Designing a Minibinder for Hypoxanthine Phosphoribosyltransferase

How does a small protein hold a surface that mixes greasy side chains with charges, amides and exposed backbone? Nonpolar groups favor burial, while polar groups need partners to replace the water they lose. Our site, spanning helix, strand and loops on hypoxanthine phosphoribosyltransferase from the Terrabacteria group, poses both problems. Every structure and outcome here is a computed prediction, untested by experiment.

The target: MNYVLDKVLIDGESIKKRVRELGEEITRDYSGKQPITLCILRGAIPFFADLIREIDLPVTVDTITVSSYGSGTTSGSLKVISDMRTDVKGRDVIVVDDIIDSGKTSLALNNMLVERGASSVTTCALLDKPSRRVVDVKGDYVGFAIPDEFVVGYGLDWDEKFRNLPDVYTLKPCE

The starting binder: SRRRDRERDRRLVAELERLVAEAARLEPDELDAYERRARAAFARHGNPPPLAIIFLRRSSGEGWLPSFIFRDSRGDLMIVV

Co-folded model of the target and the binder:
């Protein structure tokens, strides 16, 4: 099945405005602190790059690469491909992701970071697809709640395509 | 062999996923026995003990959401939720 871009779901100007609002909110909530902002590679790269420049606090930047592992389509098993470098003991960590759908990645990373001694762990996601949730988690900072549709752009991909688009698009099948 | 190691890893993960599903019905006084059973699973599969087993209470108030944090046969960090 081939797919083509359908329509702009969230345009780049709306994203820019919302990212500024999220950055202002995080700035207020973490006043007087130096949080670790942790980018979940690769889909969150554009969002992360834009978001951290809207946080008016000293931040520590780090990244983590994970892959899904397991026997089923609903598996919550993660393998850490490339771990973060920063020691999180006693630190406030903001995990930055492109989308929360099932919530299992967020749950796994939250638990890992708490086990490593983080004082707090929150999740900031550009997109939330709550209709797909399979665990009881939610984003602490959410850009946009979206319907149950396939989306690409602004870091999100289909088959390693479309990550560099400035907008978030829906996809539709073509002949 | 590396093929046998990957098979052992897959079997351990599959058992841990079943244990996660079982935790949904556990009472608080059953957690110690469950944790012992879960740790025994690592040994049965020839794996070192887990780095941590974390229990979160489900929002319904019934059952638990465990997380297993461990290294697989190759030393790679794994998290099963």
């Amino acid at each position: 099945m081939n797919y083509v871009l359908d329509k702009v779901l969230i345009d780049g100007e709306s994203i820019k405005k919302r990212v500024r609002e999220l950055g202002e909110e995080i700035t207020r909530d973490y006043s007087g602190k130096q949080p670790i902002t942790l980018c979940i590679l690769r889909g969150a790269i554009p969002f992360f790059a834009d978001l951290i420049r809207e946080i008016d606090l000293p931040v520590t930047v780090d990244t983590i690469t994970v892959s899904s592992y397991g026997s089923g389509t609903t598996s919550g098993s993660l393998k850490v491909i490339s771990d973060m470098r920063t020691d999180v003991k006693g630190r406030d960590v903001i995990v930055v992701d492109d989308i929360i759908d099932s919530g299992k990645t967020s749950l796994a990373l939250n638990n890992m970071l708490v086990e490593r001694g983080a004082s707090s762990v929150t999740t900031c996601a550009l997109l939330d697809k709550p209709s797909r949730r399979v665990v009881d988690v939610k984003g602490d900072y959410v850009g946009f709640a979206i319907p149950d549709e396939f989306v690409v752009g602004y870091g999100l991909d289909w088959d390693e395509k479309f990550r560099n688009l400035p907008d978030v698009y829906t996809l539709k099948p073509c002949e | 062999s590396r093929r046998r190691d990957r098979e052992r890893d897959r079997r351990l993960v599959a058992e841990l996923e079943r244990l996660v599903a079982e935790a949904a019905r556990l009472e608080p006084d059953e957690l110690d026995a469950y944790e012992r059973r879960a740790r025994a699973a690592f040994a049965r599969h020839g794996n070192p003990p887990p780095l941590a087993i974390i229990f979160l209470r489900r929002s319904s108030g019934e059952g638990w959401l465990p997380s297993f944090i461990f290294r697989d046969s190759r030393g790679d960090l794994m998290i099963v939720v």

Replacements are always in the binder, and each variant is compared with the baseline, the best design so far.

Q: The binder's Ile54, on its first strand, rests against the target's Asn111 and Glu115. Would asparagine in place of Ile54 be a step backward?

A: No, the prediction is more like standing still. Asn54 hydrogen-bonds to Glu115, perhaps offsetting the lost packing. The baseline keeps isoleucine.

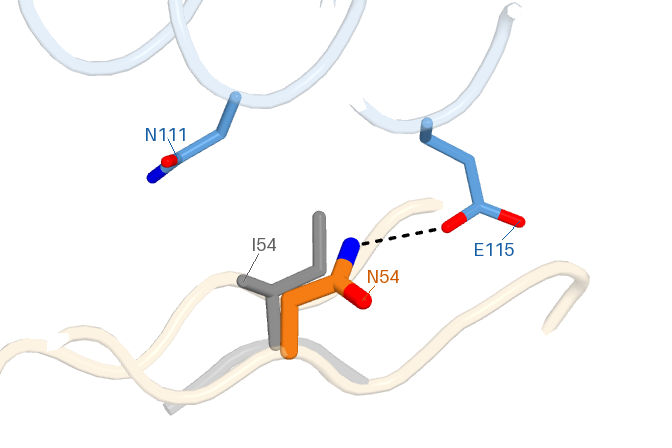
Asparagine in place of Ile54 near Asn111 and Glu115, with the old side chain gray, the new one orange and target residues blue. Dashes in these pictures mark polar contacts in a single prediction; the description keeps to bonds found in a majority of the models.

Q: Ala52, on the first strand, meets the target's Glu115; Ile69, on the second, meets Met112 and Glu115. Can asparagine in place of Ala52, with lysine in place of Ile69, out-bind the baseline?

A: No, it is predicted to fall far short, with no reliable bound arrangement. Lysine might seem suited to glutamate, but could put a charge against greasy Met112. Either replacement may be responsible.

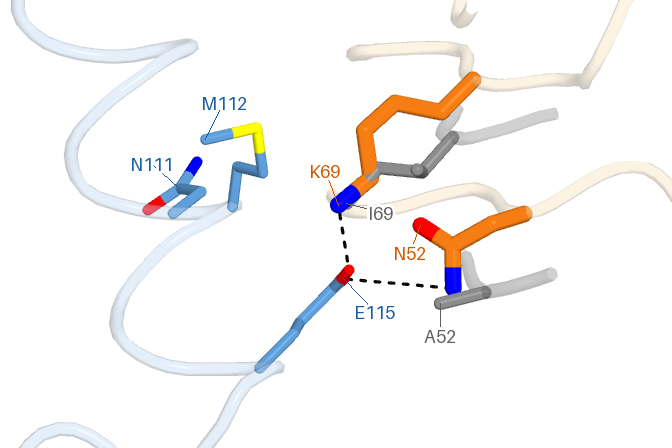
Lysine in place of Ile69 and asparagine in place of Ala52, with the target's Asn111, Met112 and Glu115.

Q: Is binding worse or better with just valine in place of Ile69, that neighbor of the target's Met112 and Glu115?

A: Far worse, by prediction, and the binder's placement becomes uncertain. Valine is just one carbon smaller, which suggests that reach matters here.

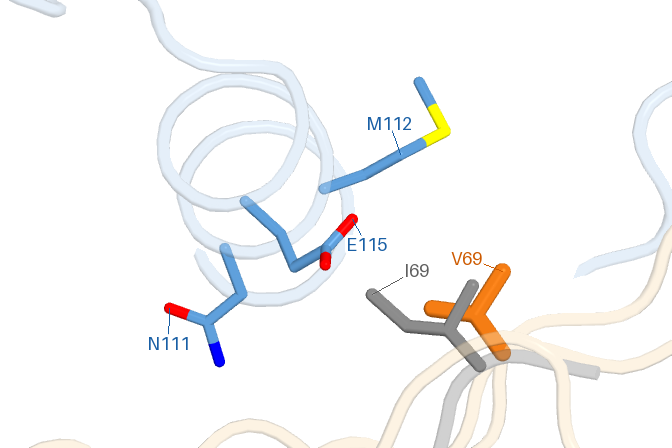
Valine in place of Ile69, beside the target's Asn111, Met112 and Glu115.

Q: Leu56, on the first strand, grazes the target's Leu107 and Asn111. Ile79, on the third, pairs backbones with the target's Leu78 and nestles against Ala108 and Met112. True or false: histidine in place of Leu56, with glutamate in place of Ile79, weakens binding.

A: True, predicted binding is much weaker, and no convincing complex emerges. Burying a carboxylate among nonpolar groups is a plausible cause, though histidine may contribute.

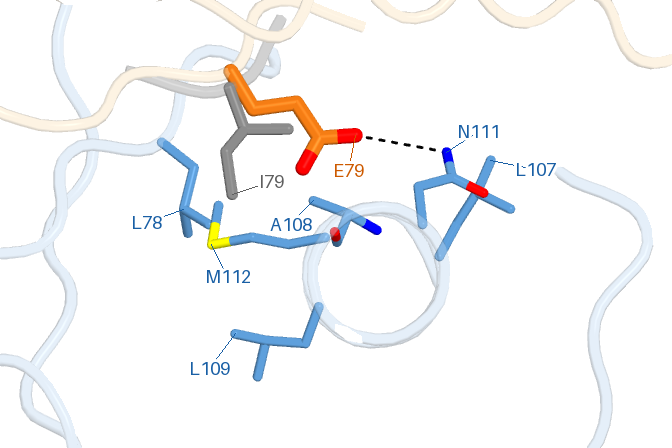
Glutamate in place of Ile79, with target residues including Leu78, Ala108 and Met112.

Q: Would glutamine alone in place of Leu56, at the fringe of the target's Leu107 and Asn111, be a step backward?

A: No, a predicted step forward. Gln56 hydrogen-bonds to Asn111, and this pairing of amides apparently outweighs losing the binder's Glu17 bond to Ser75 and its Ile69 packing on Met112. This variant becomes the baseline.

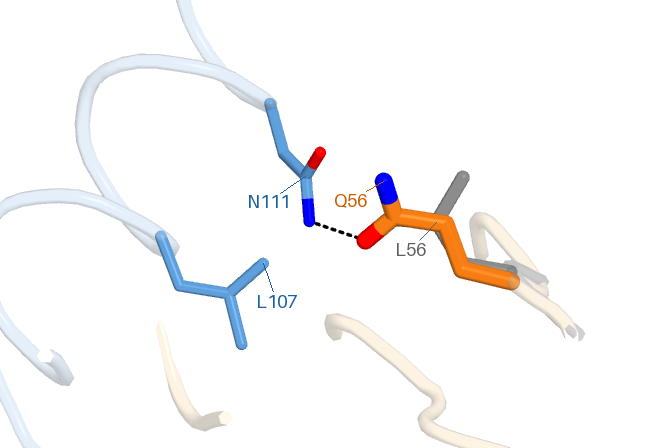
Glutamine in place of Leu56, near the target's Leu107 and Asn111.

Q: On the second strand, Ser67 touches and hydrogen-bonds to the target's Asn111, while Ile69 now leans only on Glu115. Can threonine in place of Ser67, with methionine in place of Ile69, out-bind the baseline?

A: Yes, in the model it can, and both carry forward. Thr67 preserves serine's contacts, and the longer Met69 reaches Met112 as well as Glu115. Elsewhere, the binder's Glu17 regains Ser75, its Leu65 meets Leu107 and Val135, and its Ser59 loses a backbone hydrogen bond to Asp136. Fuller packing probably helps, but the credit cannot be divided.

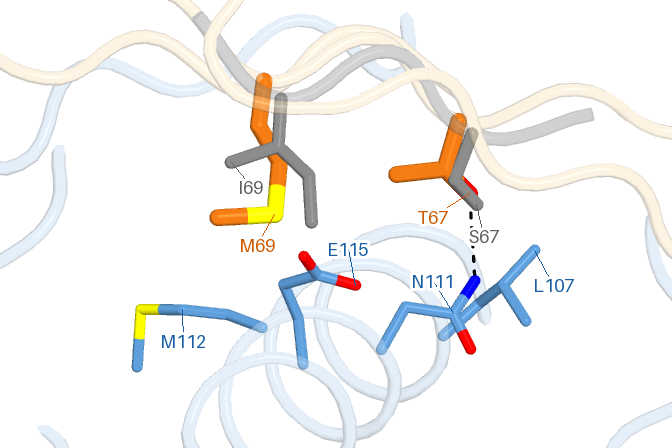
Methionine in place of Ile69 and threonine in place of Ser67, with the target's Leu107, Asn111, Met112 and Glu115.

Q: Arg10, on the first helix, brushes the target's Tyr69; Arg58, in a loop, brushes Val134. Is binding worse or better with alanine in place of Arg10 and glutamine in place of Arg58?

A: Neither; predicted binding is about unchanged. Ala10 makes a backbone hydrogen bond to Tyr69, and Gln58 finds no lasting partner. Both arginines seem peripheral, and the baseline stands.

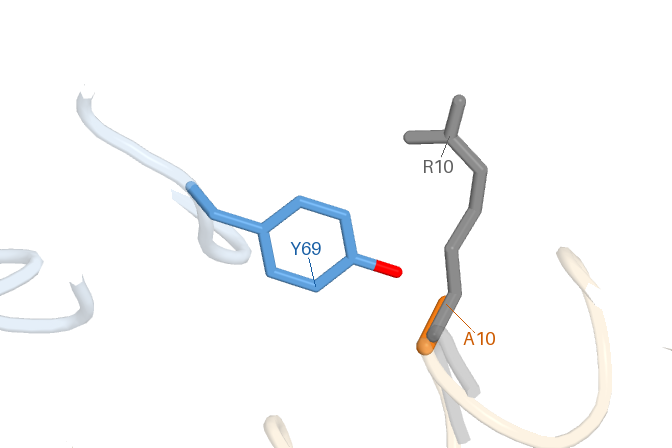
Alanine in place of Arg10, beside the target's Tyr69.

Q: Glu17, on the first helix, hydrogen-bonds to the target's Ser75 and Ser77; Asp72, on the second strand, forms a salt bridge with Lys79. True or false: glycine in place of Glu17, with tryptophan in place of Asp72, weakens binding.

A: True, computed binding drops steeply, leaving no dependable placement. Both carboxylates disappear, and glycine may also loosen the helix; we cannot tell which matters most.

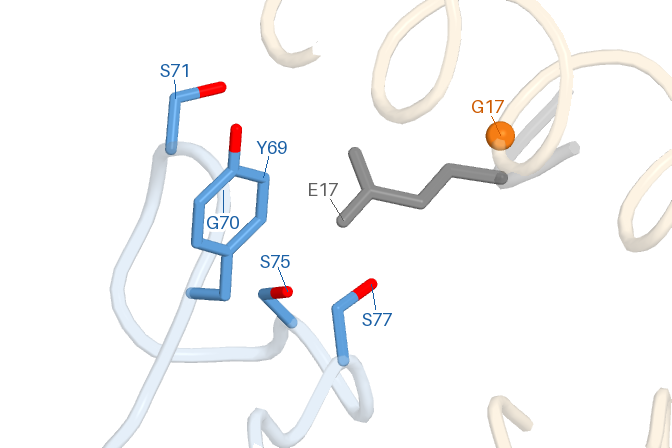
Glycine in place of Glu17, overlaid on the earlier design's pose, near target residues including Tyr69, Ser75 and Ser77.

Q: Ile53 and Phe55, on the first strand, have no persistent contact with the target. Would valine in place of Ile53 and leucine in place of Phe55 be a step backward?

A: No, the model sees a step forward, and both join the baseline. Neither new residue engages the target, but the binder's Ser59 recovers its backbone bond to Asp136, and its Leu65 trades Leu107 for Asp136. The binder may settle differently, though direct contacts do not explain the gain.

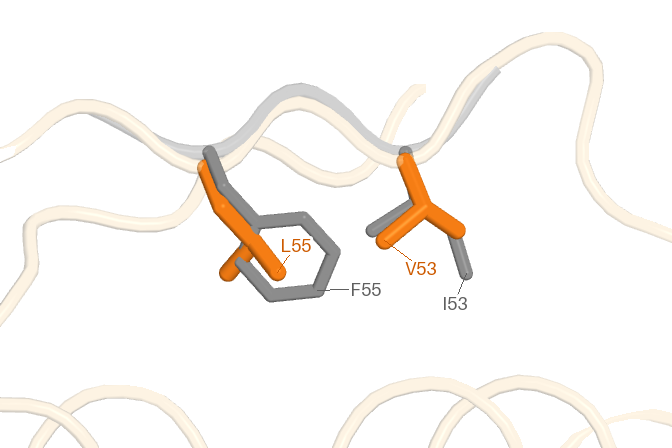
Valine in place of Ile53 and leucine in place of Phe55, with no target residue close enough to draw.

Q: Arg10 skims the target's Tyr69, and the binder's Met69 lies against Met112 and Glu115. Can valine in place of both Arg10 and Met69 out-bind the baseline?

A: No, it falls far short in the prediction. Val10 still skims the tyrosine, but Val69 loses steady contact. Given the earlier lone valine at 69, insufficient reach is the likely cause.

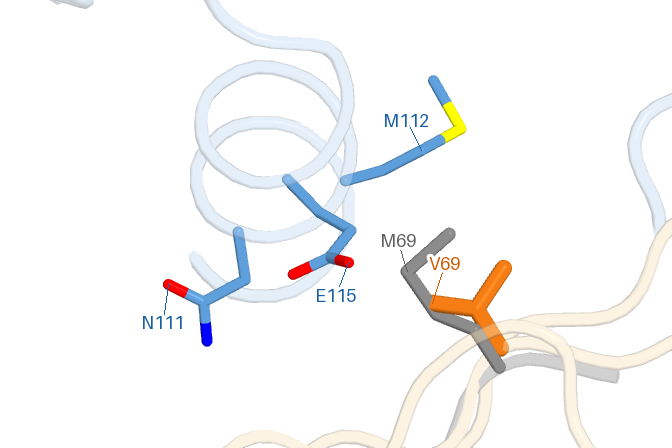
Valine in place of Met69, with the target's Asn111, Met112 and Glu115.

Q: Asp9, on the first helix, grazes the target's Tyr69; Met78, on the third strand, lies against Tyr69, Leu78 and Lys79. Is binding worse or better with leucine in place of Asp9 and threonine in place of Met78?

A: Worse, as modelled. Leu9 packs against Tyr69, but Thr78 leaves that ring and only brushes the others, while the binder's Ile54 slips off Asn111. Threonine is probably too short to stand in for methionine.

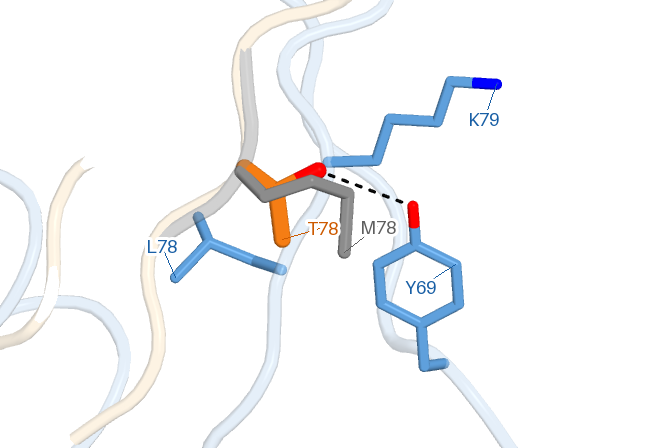
Threonine in place of Met78, near the target's Tyr69, Leu78 and Lys79.

Q: Val13, on the first helix, presses on the target's Tyr69, and Gln56 hydrogen-bonds to Asn111. True or false: alanine in place of Val13, with arginine in place of Gln56, weakens binding.

A: True, it is expected to weaken. Ala13 merely grazes Ser77, and Arg56 skims Asn111 and Val114 without the hydrogen bond. The binder's Glu17 also loses Ser77, and its Leu65 loses Asp136. Both replacements give up contacts, so both may cost something.

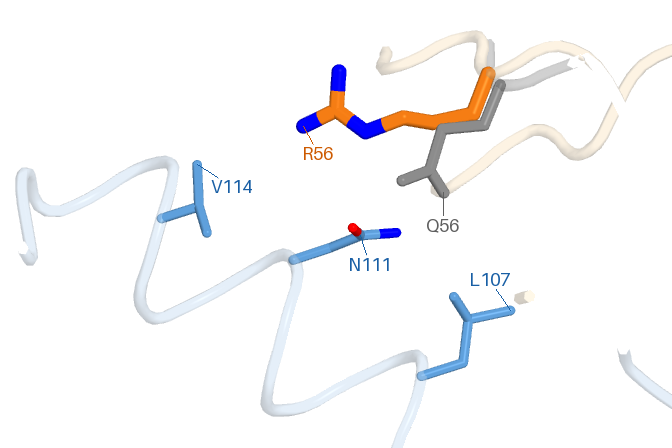
Arginine in place of Gln56, with the target's Leu107, Asn111 and Val114.

Q: Would leucine in place of Met69, which covers the target's Met112 and Glu115, be a step backward?

A: No, computed binding holds about level, and methionine stays. Leu69 retains Glu115 but not Met112. Unlike valine, it seems long enough to stay on the target's helix.

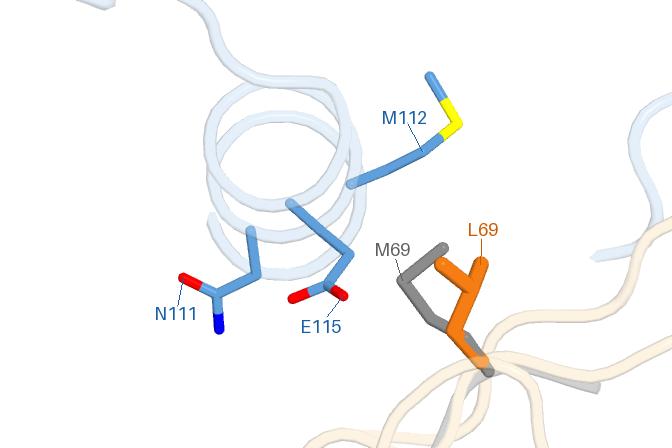
Leucine in place of Met69, beside the target's Asn111, Met112 and Glu115.

Q: Ile79 pairs backbones with the target's Leu78 and fits against Ala108 and Met112. Can arginine in place of Ile79 out-bind the baseline?

A: No, it is predicted to trail badly, with no trustworthy docking. This replacement acts alone, and a long, charged side chain presumably cannot fit that nonpolar niche.

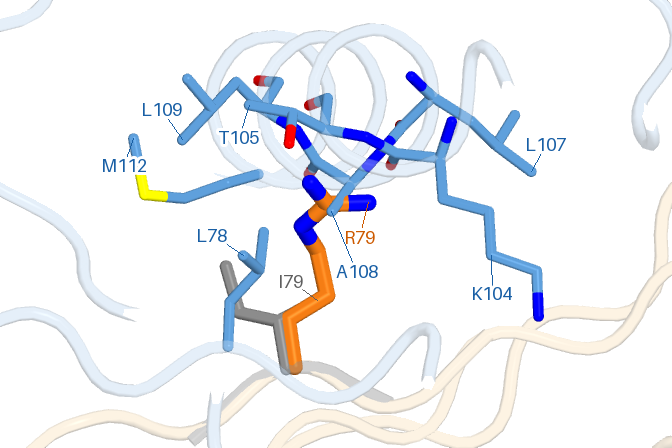
Arginine in place of Ile79, overlaid on the earlier design's pose, among target residues including Leu78, Ala108 and Met112.

Q: Glu17 bonds to the target's Ser75 and Ser77, while Ile79 engages Leu78, Ala108 and Met112. Is binding worse or better with methionine in place of Glu17 and tyrosine in place of Ile79?

A: Much worse, the model says. Met17 rests on Gly76 without the serine bonds. Tyr79 keeps isoleucine's contacts and adds the target's Val80, but the binder's Ala52, Met69 and Val81 lose Glu115, Met112 and Gly76, respectively. The ring may wedge its neighbors away, though the lost carboxylate could matter too.

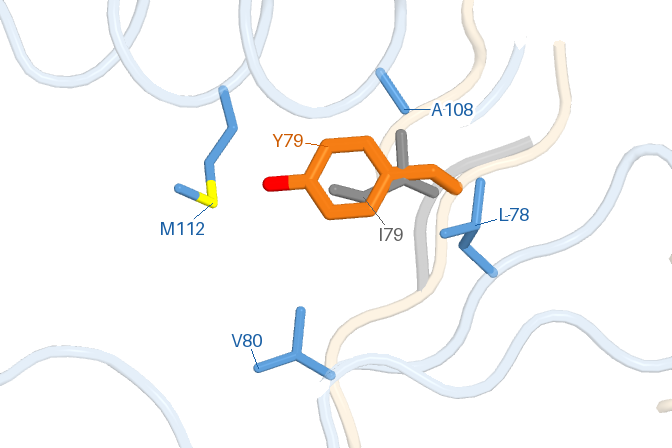
Tyrosine in place of Ile79, with the target's Leu78, Val80, Ala108 and Met112.

Q: Arg10 lies at the edge of the target's Tyr69, and Met69 sits on Met112 and Glu115. True or false: methionine in place of Arg10, with phenylalanine in place of Met69, weakens binding.

A: True, predicted binding declines. Both new residues keep the old partners, so the contacts offer no explanation. Perhaps a rigid ring fits less comfortably than a flexible chain.

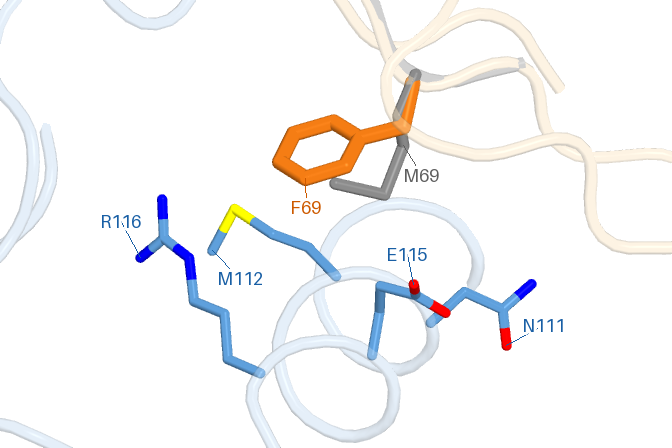
Phenylalanine in place of Met69, near the target's Asn111, Met112, Glu115 and Arg116.

Q: Asp9 brushes the target's Tyr69, and Leu77, on the third strand, pairs backbones and packs with the target's Val80. Would phenylalanine in place of Asp9 and tyrosine in place of Leu77 be a step backward?

A: Yes, modelled binding worsens sharply. Phe9 packs against Tyr69, Tyr77 keeps Val80 and adds Met112, and the binder's Met69 gains Asn111 as its Ile54 loses it. Crowding is possible, but these contacts leave the drop unexplained.

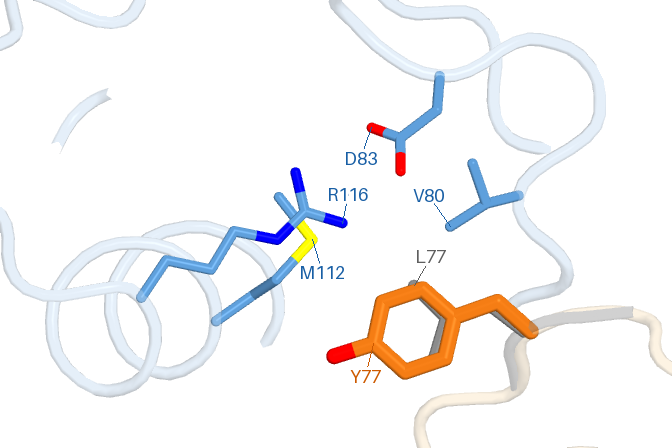
Tyrosine in place of Leu77, with the target's Val80, Asp83, Met112 and Arg116.

The best design carries Val53, Leu55, Gln56, Thr67 and Met69. It is predicted to bind far better than the starting binder, with a confidently modelled interface.

Its sequence: SRRRDRERDRRLVAELERLVAEAARLEPDELDAYERRARAAFARHGNPPPLAVILQRRSSGEGWLPTFMFRDSRGDLMIVV

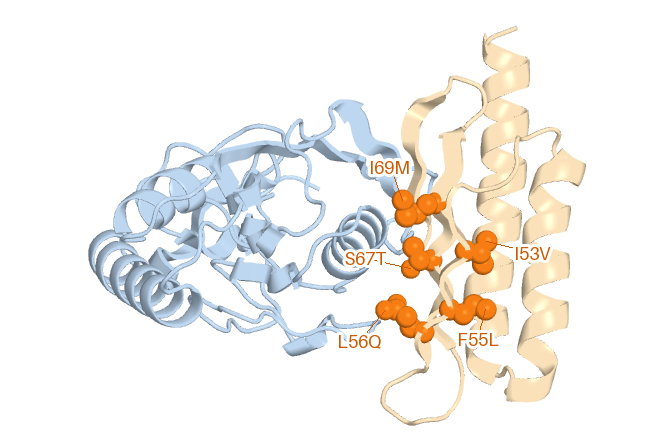
The final complex, target pale blue and binder pale orange, with side chains that differ from the start as orange spheres.

So what does this target want? The predictions favor an edge strand whose Leu77, Ile79 and Val81 pair backbones with the target's Val80, Leu78 and Gly76. Binder position 79 suits a compact nonpolar side chain against Ala108 and Met112, and position 69 suits methionine or leucine reaching the target's helix. The target's Asn111 favors neutral hydrogen-bonding partners, glutamine at 56 and threonine or serine at 67.

Around this center, the favored design sets Val13 and Met78 against the target's Tyr69, Glu17 against Ser75 and Ser77, Asp72 and Asp76 against Lys79, and Ser59 and Leu65 against Asp136. The predictions most clearly discourage charge at binder position 79 and valine at 69. More tentatively, since those replacements came in pairs, they argue against aromatic rings at 69, 77 and 79, shorter side chains at 13 and 78, and removing the acids at 17 and 72.